# Fitting a minibinder to a copper(I)-binding protein

The surface covered by this binder combines proline-rich loops with strands bearing methionine and histidine side chains. It belongs to a copper(I)-binding protein from Thiotrichales, and the binder is a three-helix miniprotein of 69 residues. Every complex described here is a computed model, and every binding outcome is a prediction rather than a measurement.

Target sequence: MKRLLNAAILGLFISVTAACQAENKAAEQNTSKTAADSVQVENAFARAVPPGQPNSASFMTLVNSSDSDHSIKSAASPVATTVELHTHTNNNGVMEMRQVPQIDVPAKGRTELKPGGLHVMLIGLTKDLKVGETAQLTLTFEDGSTTTVEAPIQDVTPPSGSGHMGSMNQQAH

Starting binder: MSRFERYRRNFEEFERWLERLFERLRRGGEEFEEAFYRLYRLWQRYKNGEMSLEEFVREFFYAWLMLFA

The predicted pose of the binder on its target:
């Protein structure tokens, strides 16, 4: 947005140029939204787990519509006593999960939280996670703004008839 | 209270859940082959006496999260 560079100099007619500048300043101010205003959550879900499993995970796509990088610093949910941001790592051929301090969402970009990658870890579940219900999450961004996510609870296997019948080469070898 | 104590009490229910899980994973085809192989092997090792209940539950929960989280 390169509209305001030294365009108007006339003294007594400044009211006209001031009105144009005010409109441009209002447009510029509309680009200074909070992180929560700028980052949309798409396709959220939480994982149903085995009986007695104390932990689960939630997934989503984060979409940043702004010109500024944003990040999730923390999350919370009433369904878990502790919520952490995690990722999978490959350590000498061994897949491991570890906590990360934040999840970055680059300017004009997307970050996918998906099984086998970045995720929101739900530790110490306070209730059963039943398929067909939702888990509520609260995400806190780097600027202290928050967003609420409704994550439908899904089983590990989809209903039959999906297009997941793929190659025999999905095995790790 | 330990999560292992919960499983010790309700292991019959967990076993039935496992049997249904393995059936679902088999029906899921190639996409779920790694998950089936990995989880079923842990179950077989437990049933064969190669793992304690505590070891099995710990390894199963870890494998579950690695596969599905």
């Amino acid at each position: 947005m390169k509209r305001l560079l030294n365009a108007a100099i006339l003294g007594l007619f400044i009211s006209v140029t001031a009105a144009c500048q005010a409109e441009n300043k209002a447009a510029e101010q509309n680009t200074s939204k909070t992180a929560a205003d700028s980052v949309q959550v798409e396709n959220a879900f939480a994982r149903a787990v085995p009986p007695g499993q104390p932990n689960s995970a939630s997934f989503m796509t984060l979409v940043n519509s702004s010109d500024s990088d944003h990040s999730i610093k923390s999350a919370a949910s009433p369904v878990a006593t502790t919520v952490e941001l995690h990722t999978h790592t490959n350590n000498n051929g061994v897949m491991e999960m570890r906590q990360v301090p934040q999840i970055d969402v680059p300017a004009k970009g997307r970050t996918e939280l998906k099984p086998g990658g970045l995720h929101v870890m739900l530790i110490g579940l306070t209730k059963d996670l039943k398929v067909g219900e939702t888990a509520q999450l609260t995400l806190t961004f780097e600027d202290g703004s928050t967003t609420t996510v409704e994550a439908p609870i899904q089983d590990v296997t989809p209903p039959s008839g999906s297009g997941h019948m793929g190659s025999m080469n999905q095995q790790a070898h | 209270m330990s999560r292992f104590e919960r499983y010790r009490r309700n292991f019959e229910e967990f076993e039935r859940w496992l049997e249904r899980l393995f059936e679902r994973l088999r029906r899921g085809g190639e996409e779920f082959e790694e998950a089936f192989y990995r989880l079923y092997r842990l179950w077989q090792r437990y049933k064969n006496g190669e793992m304690s209940l505590e070891e099995f539950v710990r390894e199963f929960f870890y494998a579950w999260l690695m596969l599905f989280a």

Each variant is made from, and compared with, the current lead, meaning the best design so far. Swaps always refer to binder residues.

## p.Phe61Glu

Problem: What happens when an aromatic ring in helix 3 becomes an acid?

Solution: The variant is predicted to bind better and becomes the current lead. Phe61 lies against target Gly52, Gln53 and Pro54, and glutamate keeps the last two contacts. Binder Glu13, Phe14 and Trp17 gain contacts with target Pro51, Pro50 and Val49 respectively, suggesting that helix 1 settles closer to this loop.

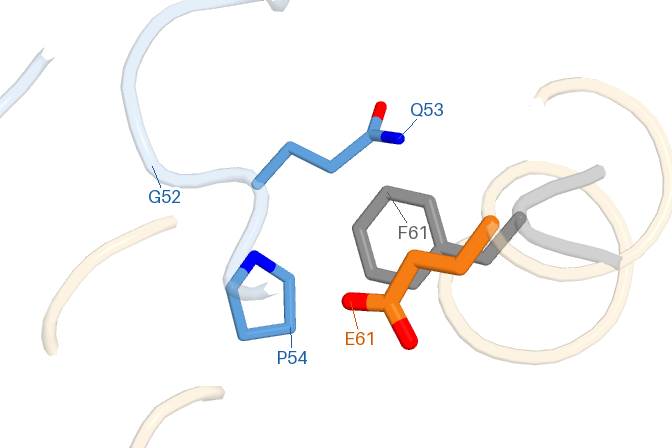
The p.Phe61Glu swap, with the old side chain gray, the new one orange, and target Gly52, Gln53 and Pro54 blue. Throughout, dashed lines are the polar contacts of just the one model drawn; a bond that most other predictions lack is treated as absent in the text.

## p.Leu65Phe

Problem: How does a ring compare with leucine at position 65 in helix 3?

Solution: It ranks worse and is dropped. Phenylalanine keeps leucine's contacts with target Asn55, Met97 and Met121 and adds Ser56, but binder Ala69 loses its packing against target His119. The extra bulk may displace the binder's tail.

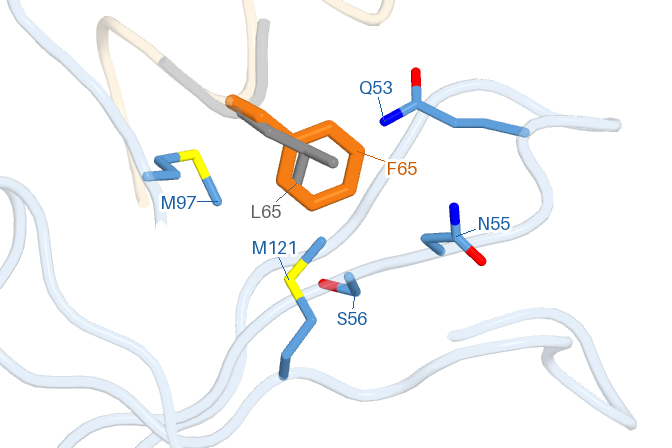
The p.Leu65Phe swap beside target Asn55, Ser56, Met97 and Met121.

## p.Glu13Ala

Problem: What follows from trimming Glu13 in helix 1 to alanine?

Solution: The swap is predicted to be harmless but brings no gain, so the current lead stays. It removes a negative charge near target Asp128, while contact with target Pro51 fades and binder Ala69 stops packing against target His119. These effects may cancel.

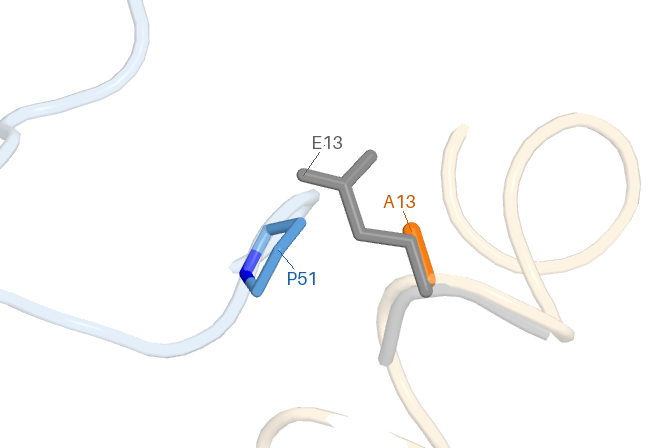
The p.Glu13Ala swap next to target Pro51.

## p.Val57Ile

Problem: Does enlarging Val57 in helix 3 to isoleucine matter?

Solution: The variant ranks about the same and is not kept. Neither side chain makes lasting contact with the target, which fits the unchanged prediction.

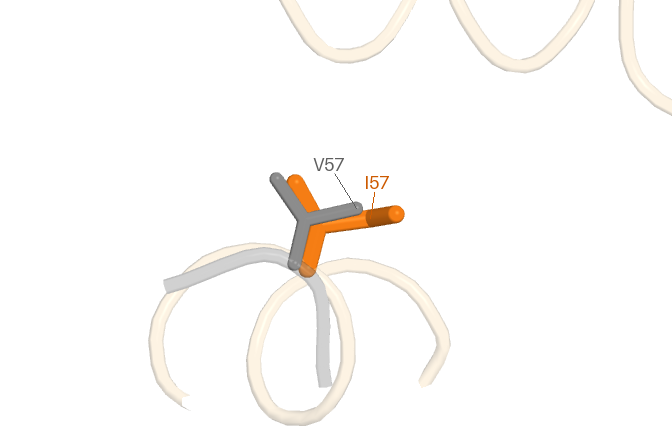
The p.Val57Ile swap, with no target residue near enough to draw.

## p.Trp17Ile + p.Arg24Ile + p.Tyr62Arg

Problem: What do two isoleucines in helix 1 and an arginine in helix 3 do together?

Solution: The variant is predicted to bind far worse and is discarded. In the current lead, Trp17 covers target Val49, Pro50 and Pro51, Arg24 forms a salt bridge with target Asp155, and Tyr62 grazes target Met95. The variant cannot be placed reliably. Losing the large ring or the charge pair could be responsible, but neither is isolated.

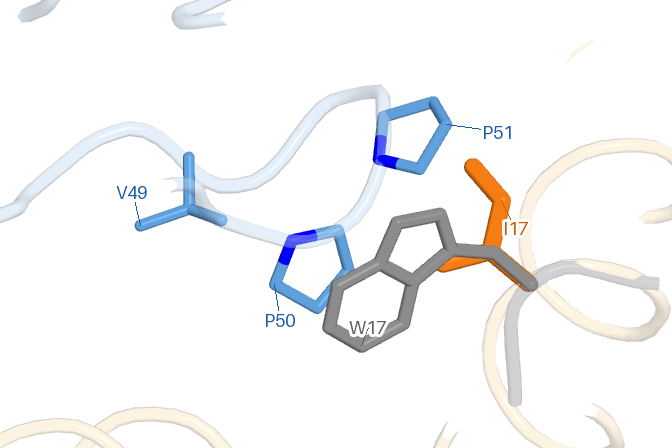
The p.Trp17Ile swap, laid onto the earlier design's pose, by target Val49, Pro50 and Pro51.

## p.Glu61Phe + p.Trp64Tyr

Problem: How does helix 3 fare with Phe61 restored and tyrosine at position 64?

Solution: The pair comes out far behind in the prediction and is dropped. Glu61 meets target Gln53 and Pro54, while Trp64 spans target Val49, Pro50, Gln53 and Val156. With no trustworthy arrangement for the variant, the loss cannot be divided between the swaps.

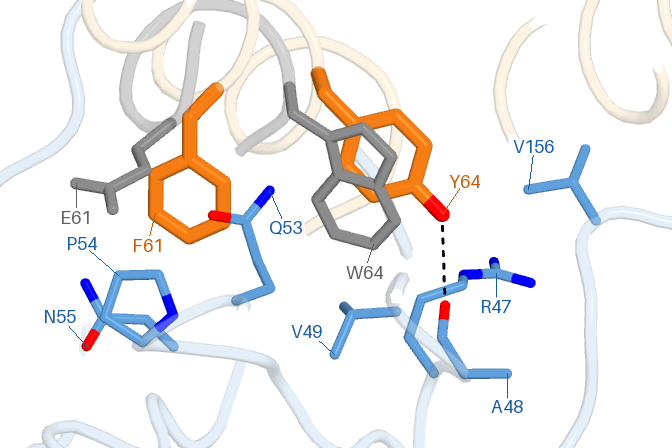
The p.Glu61Phe + p.Trp64Tyr swaps near target Val49, Gln53, Pro54 and Val156.

## p.Arg24Lys + p.Glu61Arg

Problem: What if position 24 stays positive as lysine while position 61 reverses its charge?

Solution: The combination is predicted to diminish binding and is set aside. Its placement is uncertain, so its contacts are unknown. Lysine may reproduce arginine's bridge to target Asp155 poorly, or Arg61 may fit less comfortably than glutamate beside target Gln53 and Pro54.

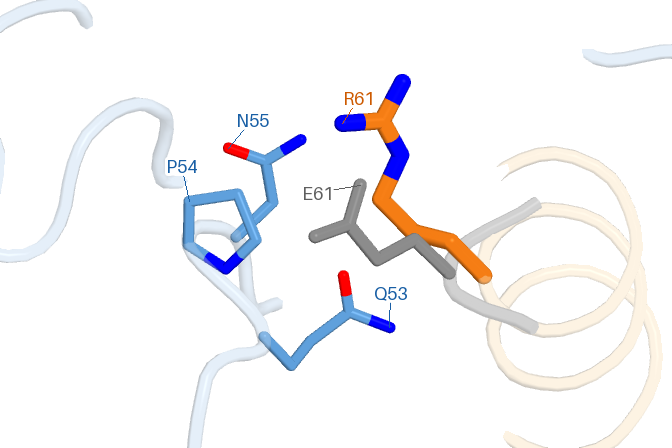
The p.Glu61Arg swap alongside target Gln53, Pro54 and Asn55.

## p.Leu65Glu

Problem: How does an acid perform in place of Leu65?

Solution: It is predicted to be harmful, so leucine stays. Glutamate hydrogen-bonds to target Asn55 and still touches Met97 and Met121, but binder Ala69 loses its packing with target His119. The new bond may not repay the cost of holding a charge against nonpolar methionines.

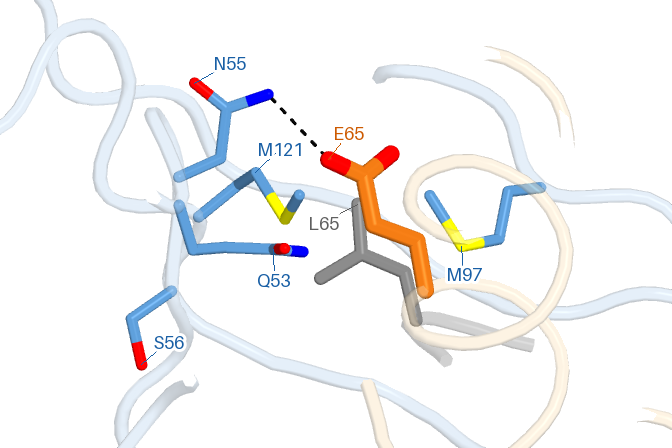
The p.Leu65Glu swap among target Asn55, Met97 and Met121.

## p.Glu30Pro + p.Val57Ile + p.Trp64Phe

Problem: What comes of a proline in helix 2, combined with isoleucine and a smaller ring in helix 3?

Solution: The variant ranks better, and all three swaps enter the current lead. Positions 30 and 57 have no persistent target contact before or after. Phe64 gives up target Gln53 but still links Val49 and Pro50 to Val156. Binder Leu65 loses target Met97 and Met121, and binder Ala69 loses packing with target His119. These contacts do not explain the gain.

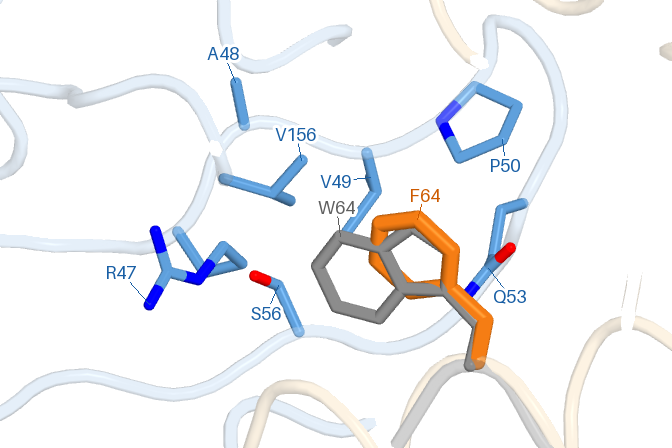
The p.Trp64Phe swap facing target Val49, Pro50, Gln53 and Val156.

## p.Glu13Ala + p.Glu33Arg + p.Ala69Val

Problem: What is the effect of replacing acids in helices 1 and 2 and ending the chain with valine?

Solution: The set is predicted to boost binding and is carried forward. Val69 keeps alanine's backbone hydrogen bonds to target His88 and Gly116, loses the one to His119, and nestles against Ala57, Met97 and His119. Ala13 only brushes target Pro51, and position 33 still has no steady partner. Elsewhere, binder Leu65 trades target Asn55 for Met121, and binder Arg3 and Glu61 leave target Pro54. Fuller packing by valine is a plausible cause, though it is not tested alone.

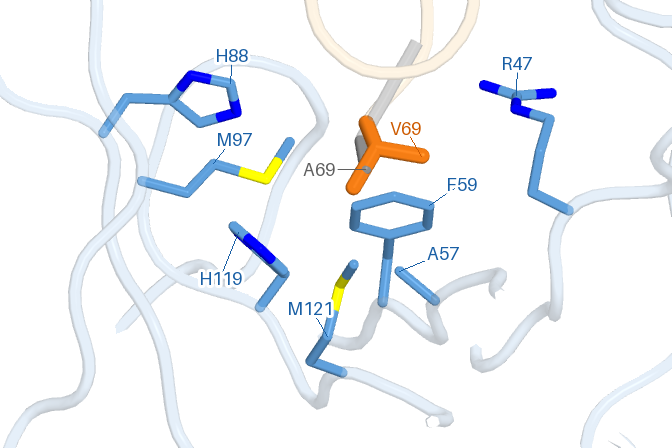
The p.Ala69Val swap amid target Ala57, His88, Met97 and His119.

## p.Tyr7Ile + p.Ala13Glu

Problem: How does helix 1 respond to isoleucine at position 7 and the return of Glu13?

Solution: The variant comes out ahead in the prediction and becomes the current lead. Tyr7 hydrogen-bonds to the backbone of target Gly52 and Gln53, whereas Ile7 just skims that loop, and Glu13 has no stable contact. Binder Arg24 gains a hydrogen bond to the backbone of target Val156, and binder Arg3 and Glu31 reach target Pro54 and Pro158 respectively, although binder Leu65 loses target Met121. The gains elsewhere may outweigh the lost bonds.

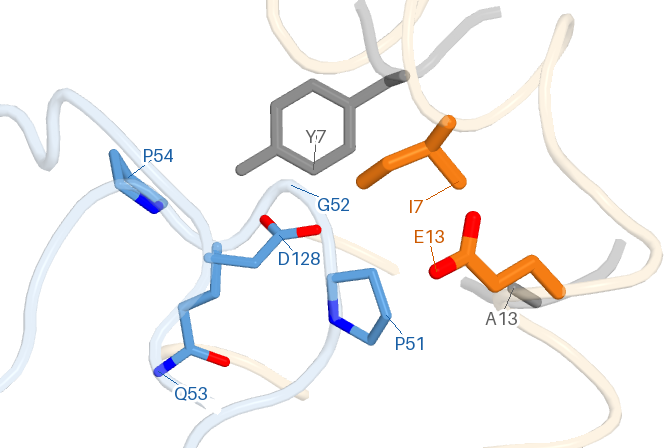
The p.Tyr7Ile + p.Ala13Glu swaps with target Pro51, Gly52, Gln53 and Asp128.

## p.Leu21Val + p.Pro30Gln + p.Phe64Gln

Problem: What results from shortening Leu21 in helix 1 and placing glutamine at positions 30 and 64?

Solution: The variant ranks far worse and is rejected. Leu21 and Phe64 both rest on target Val156 in the current lead, while Pro30 has no regular partner. No dependable complex emerges for the variant, perhaps because a shorter side chain and a polar one undermine the same hydrophobic patch.

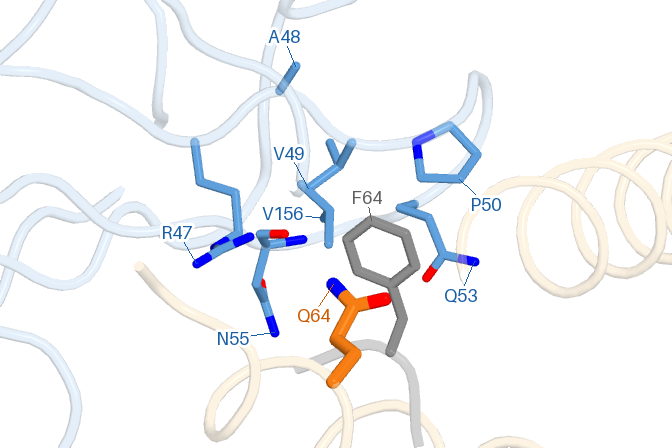
The p.Phe64Gln swap opposite target Val49, Pro50 and Val156.

## p.Trp17Phe

Problem: What happens when Trp17 alone becomes a smaller aromatic residue?

Solution: The variant is predicted to bind far worse, so tryptophan stays. Phenylalanine touches target Ala48, Val49 and Pro50 but no longer Pro51. Binder Glu31 and Phe32 also lose target Pro158 and Val156 respectively, and new contacts, including a salt bridge from binder Glu13 to target Lys130, do not compensate. Tryptophan's broad ring probably helps seat the whole binder.

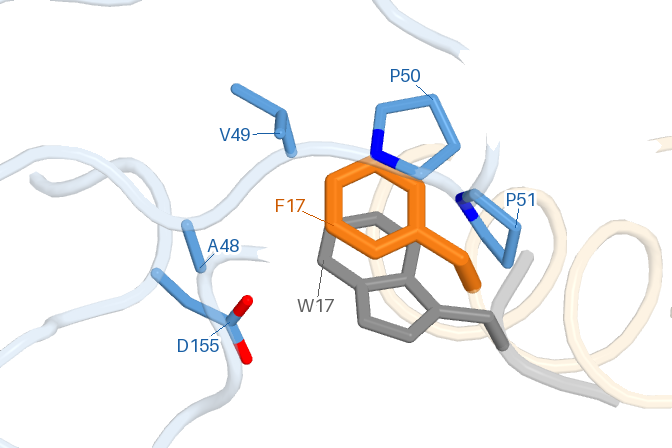
The p.Trp17Phe swap against target Ala48, Val49, Pro50 and Pro51.

## p.Arg3Met + p.Tyr37Leu

Problem: How do methionine early in helix 1 and leucine in helix 2 affect the design?

Solution: They are predicted to be very harmful and are dropped. Met3 touches target Pro54 as arginine does, and neither residue at position 37 steadily engages the target. Yet the binder shifts, its Arg6 pairing with target Asp128 while some packing on target Asp155, Val156 and Pro158 disappears. The local contacts do not reveal which swap moves it.

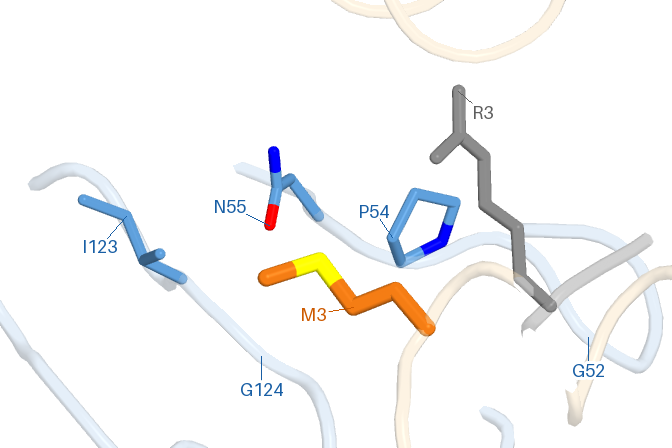
The p.Arg3Met swap close to target Gly52, Pro54 and Asn55.

## p.Ala35Leu + p.Phe68Val

Problem: What if Ala35 in helix 2 grows while Phe68 in helix 3 shrinks?

Solution: The variant falls far behind in the prediction and is not kept. Both original residues touch target Pro159, and Phe68 also covers target Val156 and makes a backbone hydrogen bond to Arg47. Leucine may crowd the proline, or valine may leave a gap, but the modelled placement is too uncertain to tell.

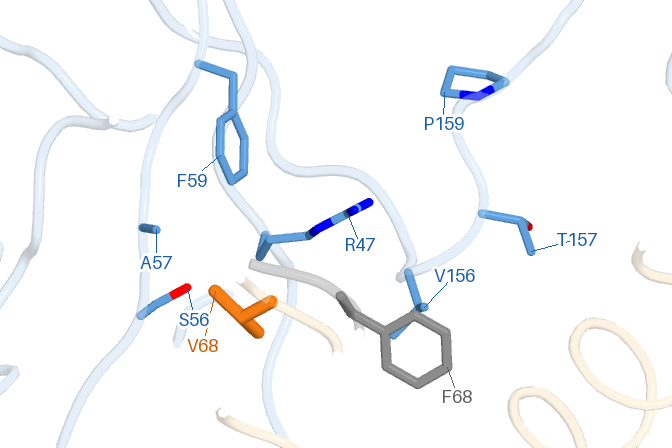
The p.Phe68Val swap near target Arg47, Val156 and Pro159.

## p.Leu65Phe

Problem: How does phenylalanine at position 65 fare now that its neighbours are Phe64 and Val69?

Solution: It again ranks worse, and leucine remains. The ring adds target Met97 and Met121 to leucine's contact with Asn55, but binder Phe64 loses target Val49, and binder Val69 loses target Arg47 and Ala57. Bulk here seems to cost the neighbours their fit.

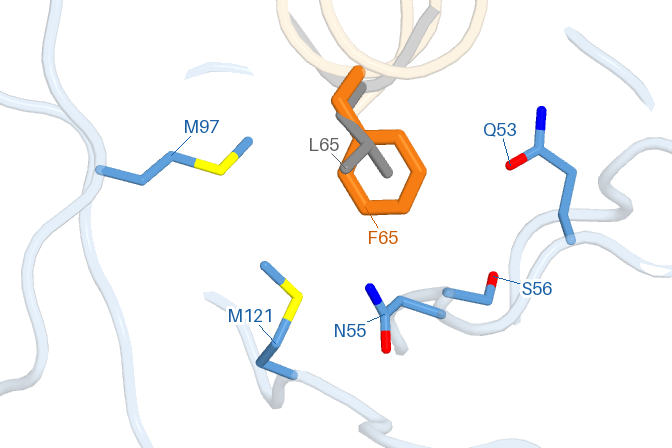
The p.Leu65Phe swap with target Asn55, Met97 and Met121.

## p.Arg24Asn + p.Glu34Arg + p.Phe64Tyr

Problem: What do asparagine in helix 1, arginine in helix 2 and tyrosine in helix 3 add up to?

Solution: Predicted binding is about unchanged, and the current lead stands. Asn24 loses the salt bridge to target Asp155 but keeps the bond to the Val156 backbone. Tyr64 exchanges target Val156 for Arg47 and hydrogen-bonds to the Ala48 backbone. Position 34 goes from grazing target Ser162 to lying against His173. Other contacts move from target Thr157, Pro158 and Pro159 toward Met168 and Asn169, so gains and losses may balance.

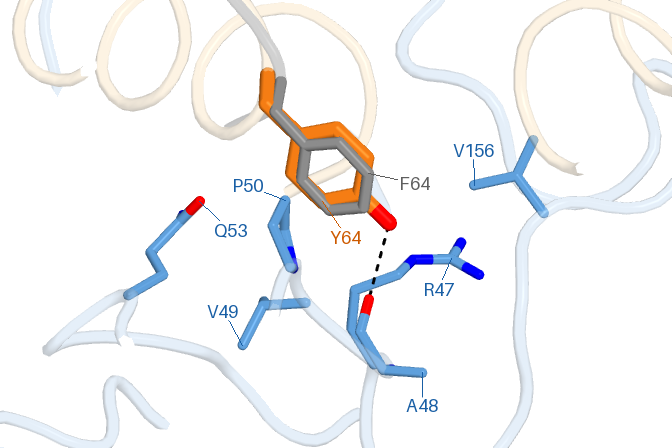
The p.Phe64Tyr swap beside target Arg47, Ala48, Val49 and Pro50.

## The resulting design

The best design is the one reached with p.Tyr7Ile + p.Ala13Glu, and it is predicted to bind far better than the start, with a confidently modelled interface. In total it carries p.Tyr7Ile + p.Glu30Pro + p.Glu33Arg + p.Val57Ile + p.Phe61Glu + p.Trp64Phe + p.Ala69Val.

Final binder: MSRFERIRRNFEEFERWLERLFERLRRGGPEFREAFYRLYRLWQRYKNGEMSLEEFIREFEYAFLMLFV

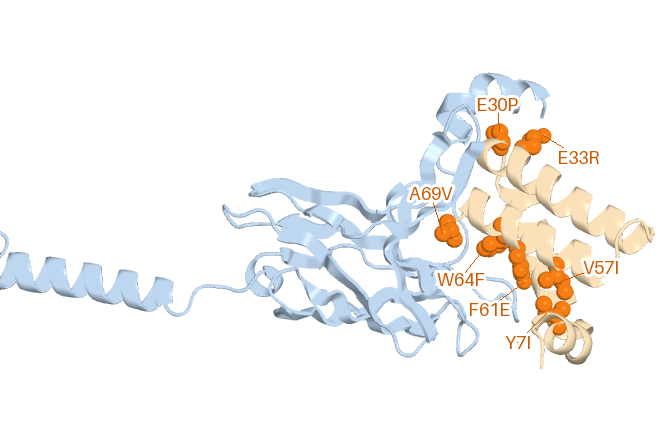
The final complex, with the target pale blue, the binder pale orange, and side chains that differ from the start as orange spheres.

## What this target wants from a binder

The predictions favor hydrophobic cover for two target loops, Val49 to Pro54 and Val156 to Pro159. Binder Trp17 lies on the first, Leu21, Phe32, Ala35 and Phe68 meet the second, and an aromatic residue at position 64 joins them. At the binder's end, Met66 and a compact nonpolar Val69 rest on the target's strands.

Among polar binder residues, glutamate is favored over phenylalanine at position 61. Arg24 bonds to target Asp155 and the Val156 backbone, although asparagine is tolerated in one combination.

Single swaps argue against shrinking Trp17 or replacing Leu65 with a ring or an acid. Combined swaps warn, less specifically, against glutamine at position 64, smaller residues at 21 and 68, a larger one at 35, and replacing Arg3 and Tyr37 together. Overall, the predictions favor side chains that preserve their neighbours' fit over those that merely add contacts of their own.